User: The target is the bacterial transcriptional regulator GcvA.

Target sequence: MLRRQLYSLNGLQSFEAVARHLSFQKAAEELDVTSTAVSHQIKKLEKELGLLLFRRRPRPLTLTPAGELLFPRVQKSLDVLDNAILELRQINNPTELTVSVLNVFASKWLVPRLNDFQRRHPDIDVRLQTSNTVVDLQARTVDIAIRYGQGNYSGLEVHHLIQDQFTPVCSPKLFAYKQNSITPKEISQHTLIHFDWLNYGSEAPSWKNWLAKAELSEINADKGLKFDDENLAIQAAIAGQGIALCSSIHVQDDVKMGFLIQPFDITLPGFIYSVVYLKNHPKKAFILQFVSWLKEQTYI

Starting binder: RRRLLREWRSPNREARLTIDRSGTARIDYYKRNPGGKLRRVFRVDFNLSSSRRSSEDREALARLFFRELARSIEAEERE

All structures and binding effects discussed here are computed, not measured.

What does Y29→F/R40→Y do to the binder? Y29 hydrogen-bonds to target N115, and R40 forms a salt bridge with target E96.

Model: This variant is predicted to be deleterious, so the starting binder remains the reference. F29 has no stable contact, Y40 only grazes target D125, and binder V41 loses its backbone hydrogen bond to target V126. Removing the hydroxyl and the positive charge probably costs useful polar pairings.

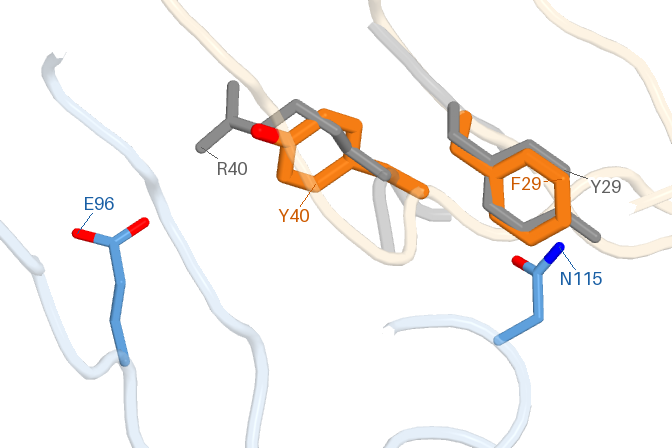
Y29→F/R40→Y near target E96 and N115, with old side chains gray, new ones orange and target residues blue. Here and below, any dashes link polar atoms that lie close in one sampled model; the text goes by what most predictions agree on, which may be fewer bonds.

User: What about N33→I/L61→M? N33 has no lasting target contact, while L61, on the binder's helix, rests against target L232.

Model: The prediction is neutral, and the reference stays. I33 is also unengaged, and M61 lies against target D229 instead. Flexible, nonpolar methionine may be an adequate stand-in for leucine.

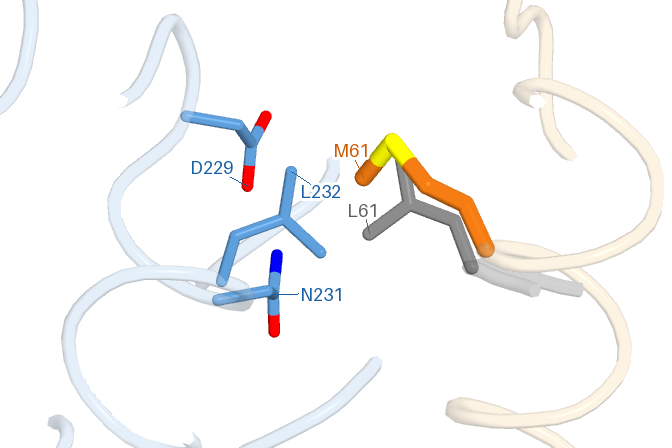
L61→M with target D229, N231 and L232.

User: And D45→K/F46→E, in the binder's fourth strand? D45 forms a salt bridge with target R127 and backbone bonds with target L128 and T130. F46 packs against target A106, S107 and T130.

Model: This is predicted to be strongly deleterious and is dropped. No reliable bound arrangement emerges. Plausibly, lysine repels target R127 while glutamate puts a charge where an aromatic ring was sheltered.

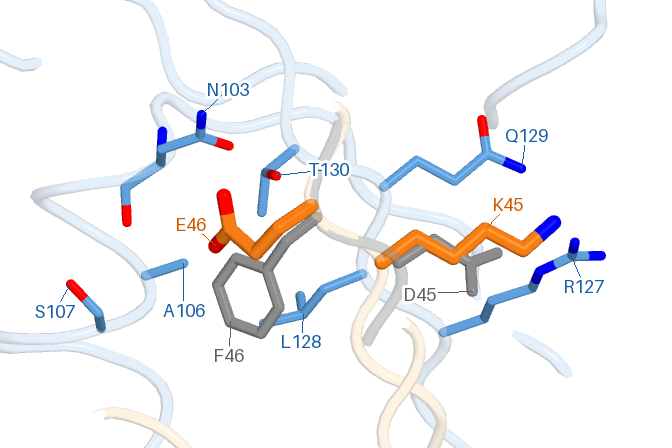
D45→K/F46→E laid onto the reference's pose, near target A106, S107, R127 and T130.

User: How does K31→Q/R53→N fare? K31 brushes target Q118, and loop residue R53 forms salt bridges with target D228 and D229.

Model: It is predicted to be deleterious and is not kept. Q31 retains the light contact, but N53 engages nothing steadily. A short, neutral amide probably cannot replace arginine at this acidic patch.

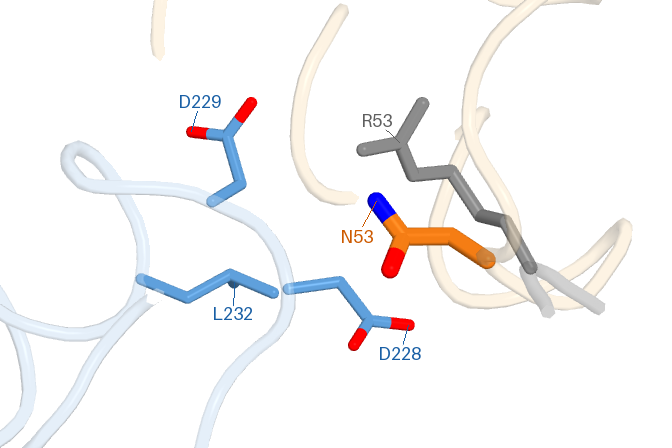
R53→N with target D228, D229 and L232.

User: What happens with N33→Q/F46→Y? N33 has no steady partner, and F46 sits against target A106, S107 and T130.

Model: The variant is predicted to be beneficial and becomes the reference. Q33 stays unengaged and Y46 keeps the same neighbours, while binder F42 and E68 gain packing against target V111 and K108, respectively. Tyrosine may suit this partly polar site, though neither substitution is tested alone.

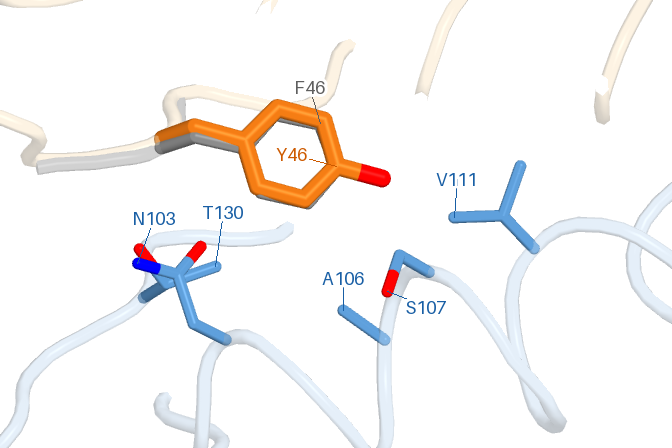
F46→Y among target N103, A106, S107, V111 and T130.

User: And K31→N/L69→K? In this reference K31 hydrogen-bonds to target Q118, and helix residue L69 leans on target V111.

Model: The predicted effect is strongly deleterious, so the reference holds. The binder cannot be placed with confidence. Burying a lysine against nonpolar target V111 is a plausible cause, although shortening residue 31 could contribute.

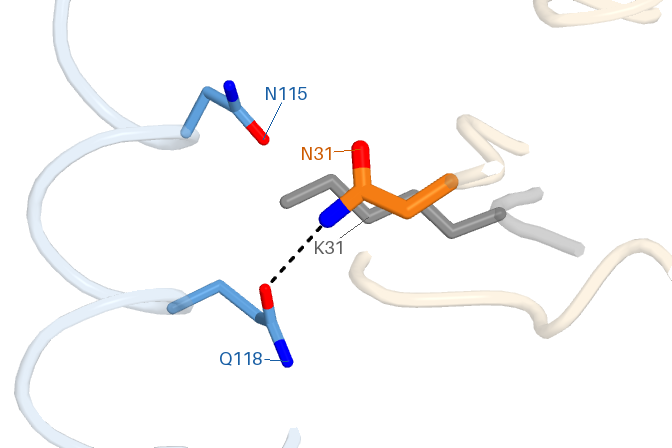
K31→N beside target N115 and Q118.

User: What of R52→K/L64→D? R52, in the loop, pairs with target D196, and L64, in the helix, contacts target N231 and Q235.

Model: They are predicted to be deleterious together and are left behind. K52 preserves the salt bridge and adds contact with target D228, but D64 scarcely reaches target Q235. The packing recently gained by binder F42 and E68 disappears. Short, charged aspartate probably covers this surface less well than leucine.

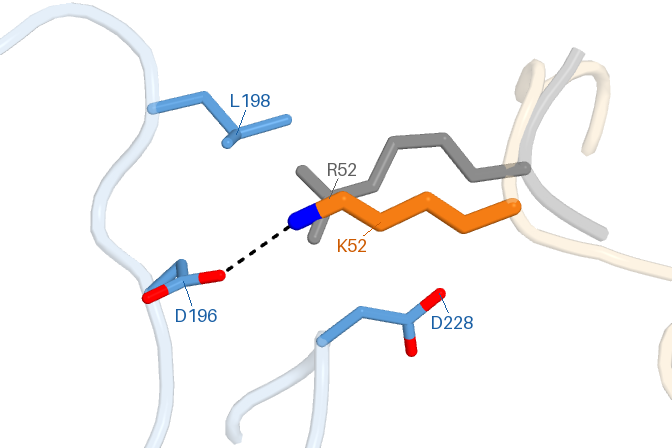
R52→K with target D196, L198 and D228.

User: How about S50→E/F65→L? Loop residue S50 has no consistent contact, and F65 packs against target S107 and N231.

Model: This pair is predicted to be beneficial and is carried into the reference. E50 lies against target S131 and N132, hydrogen-bonding to the former and to the latter's backbone. L65 only skims the old partners, and binder R52 loses its salt bridge. The longer glutamate's new bonds may outweigh those losses.

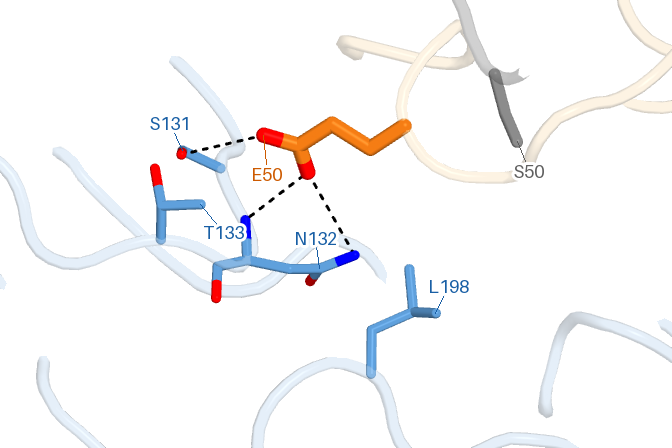
S50→E near target S131, N132, T133 and L198.

User: What follows from Y46→F/S51→D? Y46 now contacts target N103, S107 and T130, while S51 grazes target L198 and D228.

Model: The variant is predicted to be strongly deleterious, so Y46 and S51 stay. F46 packs against target A106, S107 and T130. D51 hydrogen-bonds to target N132 but sits near target D229, and binder E50 loses its packing against target N132. Repulsion between the aspartates may be responsible, as may the missing tyrosine hydroxyl.

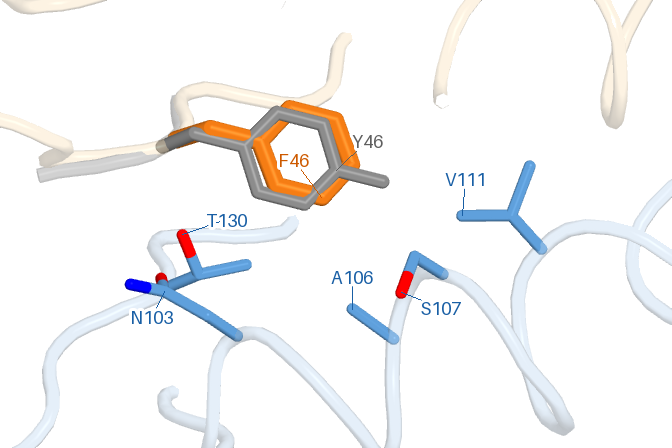
Y46→F among target N103, A106, S107, V111 and T130.

User: And N47→Y/L61→A? N47 makes a backbone hydrogen bond with target T130, and L61 contacts target L232.

Model: A strongly deleterious effect is predicted, and neither is kept. With no dependable model of the complex, the cause is uncertain. Alanine could leave a gap at target L232, or tyrosine could crowd the end of the paired strands.

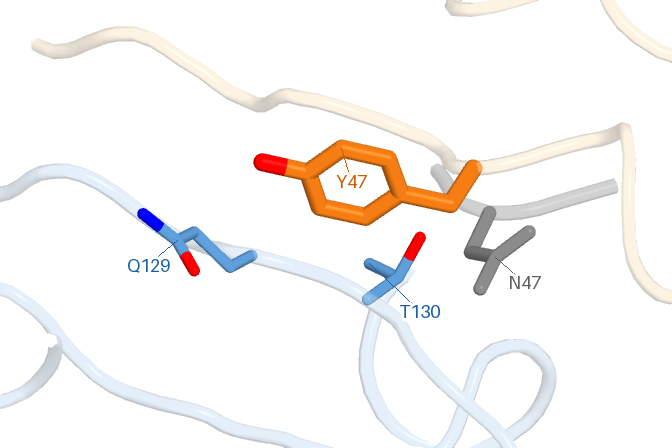
N47→Y beside target Q129 and T130.

User: What does R26→D/L61→F do? R26, in the third strand, lies near the similarly charged target R127, and L61 rests on target L232.

Model: It is predicted to be strongly deleterious, leaving the reference unchanged. D26 finds no steady partner. F61 touches target D229, N231 and L232, but binder R53 loses its bridge to target D228, and binder R43 and E50 lose some packing. The rigid ring may disturb its surroundings in a way methionine does not.

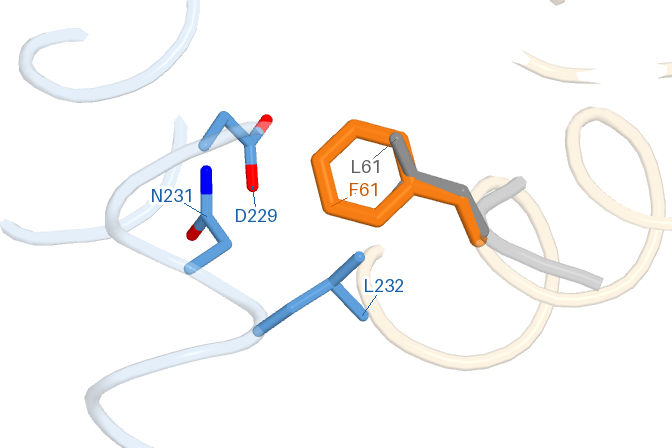
L61→F with target D229, N231 and L232.

User: How does K31→E/L65→R compare? K31 lightly touches target N115, Q118 and R119, as L65 does target S107 and N231.

Model: It is predicted to be strongly deleterious and is discarded. E31 keeps the same faint contacts, R65 presses against target S107, and binder L61 loses contact with target L232. A long, charged side chain probably disrupts this nonpolar face of the binder's helix.

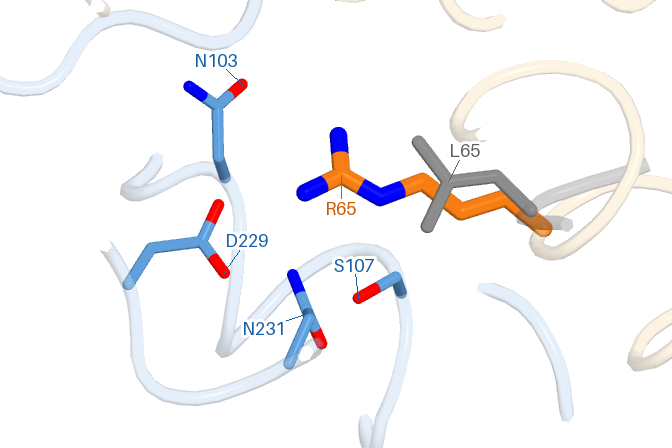
L65→R near target N103, S107, D229 and N231.

User: What about S72→N/A75→R, further along the helix? S72 brushes target P112, and A75 has no stable contact.

Model: These substitutions are predicted to be beneficial and enter the reference. N72 still only brushes target P112, while R75 packs against target M257. Arginine's long aliphatic stem may extend the interface beyond alanine's reach, though its share of the gain is not isolated.

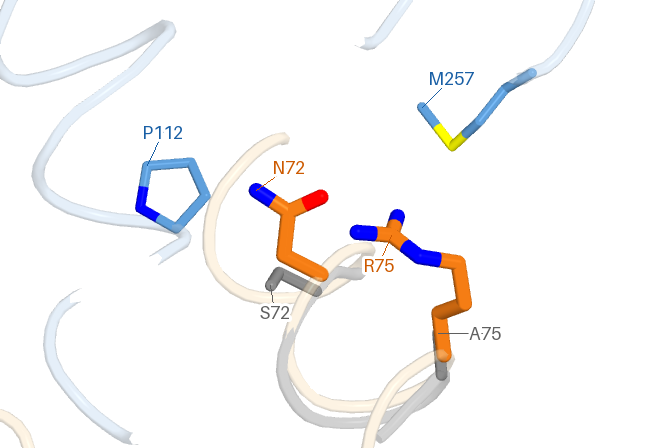
S72→N/A75→R with target P112 and M257.

User: And R58→Q/E68→L? R58 has no steady partner, while E68 forms a salt bridge with target K108 and a hydrogen bond with target Q235.

Model: The variant is predicted to be neutral and is not adopted. Q58 remains unengaged, and L68 grazes target K108, N231 and Q235. Added packing by binder L61 and L64, and a hydrogen bond from binder N72 to the backbone of target P112, may offset the lost polar bonds.

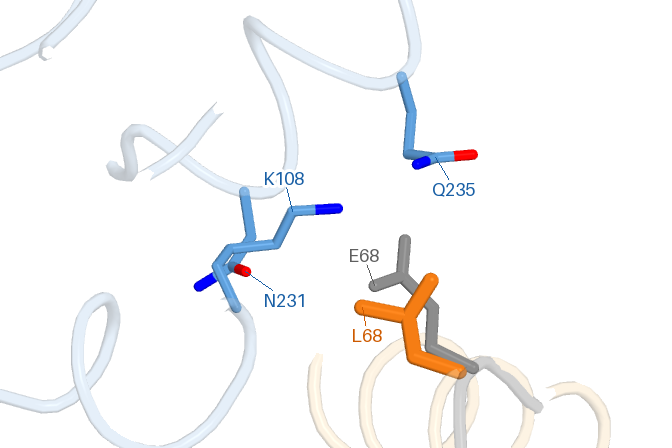
E68→L with target K108, N231 and Q235.

User: What comes of L4→F/V41→A? L4, in the first strand, makes no lasting contact, and V41, in the fourth, lies against target Q118.

Model: The predicted effect is neutral, so the reference stands. F4 gains no contact, and A41 still meets target Q118, suggesting that a small side chain suffices there.

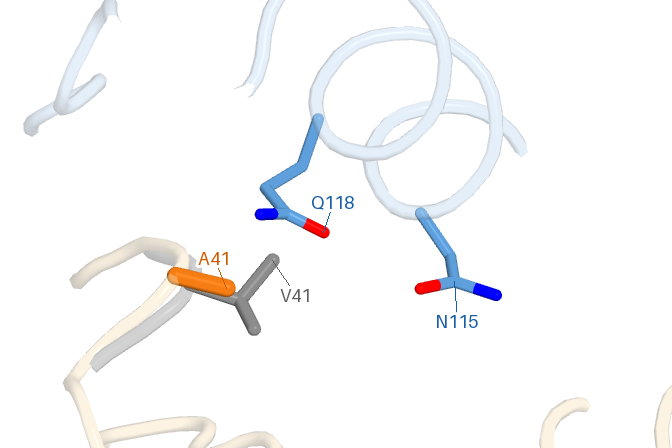
V41→A beside target N115 and Q118.

User: Which design is best overall, and what does this target want from a binder?

Model: The best carries N33→Q/F46→Y/S50→E/F65→L/S72→N/A75→R. Together these are predicted to be strongly beneficial relative to the start, with a confidently modelled interface.

Final binder: RRRLLREWRSPNREARLTIDRSGTARIDYYKRQPGGKLRRVFRVDYNLSESRRSSEDREALARLLFRELARNIEREERE

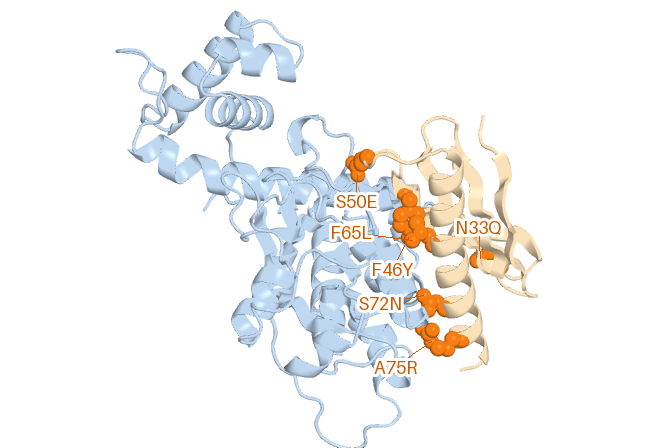
The whole final complex, with the target pale blue, the binder pale orange and side chains that differ from the start as orange spheres.

The predictions favor a binder strand whose residues 43 to 47 bond through the backbone along target V126 to T130. Nonpolar binder F42 and V44 cover target V111, L114 and L128, and an aromatic at 46, apparently best as tyrosine, meets target S107 and T130.

Around that strand, they favor complementary polar side chains: binder R40 at target E96, E50 at target S131 and N132, and R53 at target D228 and D229, with Y29 beside target N115. On the binder's helix, they favor medium-sized nonpolar residues at 61, 64 and 65 facing target N231, L232 and Q235, leucine retained at 69, and a long side chain such as arginine at 75 reaching target M257. Binder positions 41 and 68 appear more tolerant.

Because the substitutions come in pairs, these preferences are inferences. With that caveat, the predictions argue against charges at binder positions 46, 64, 65 and 69, lysine at 45 near target R127, aspartate at 51 near target D229, and either a tiny or an aromatic side chain at 61.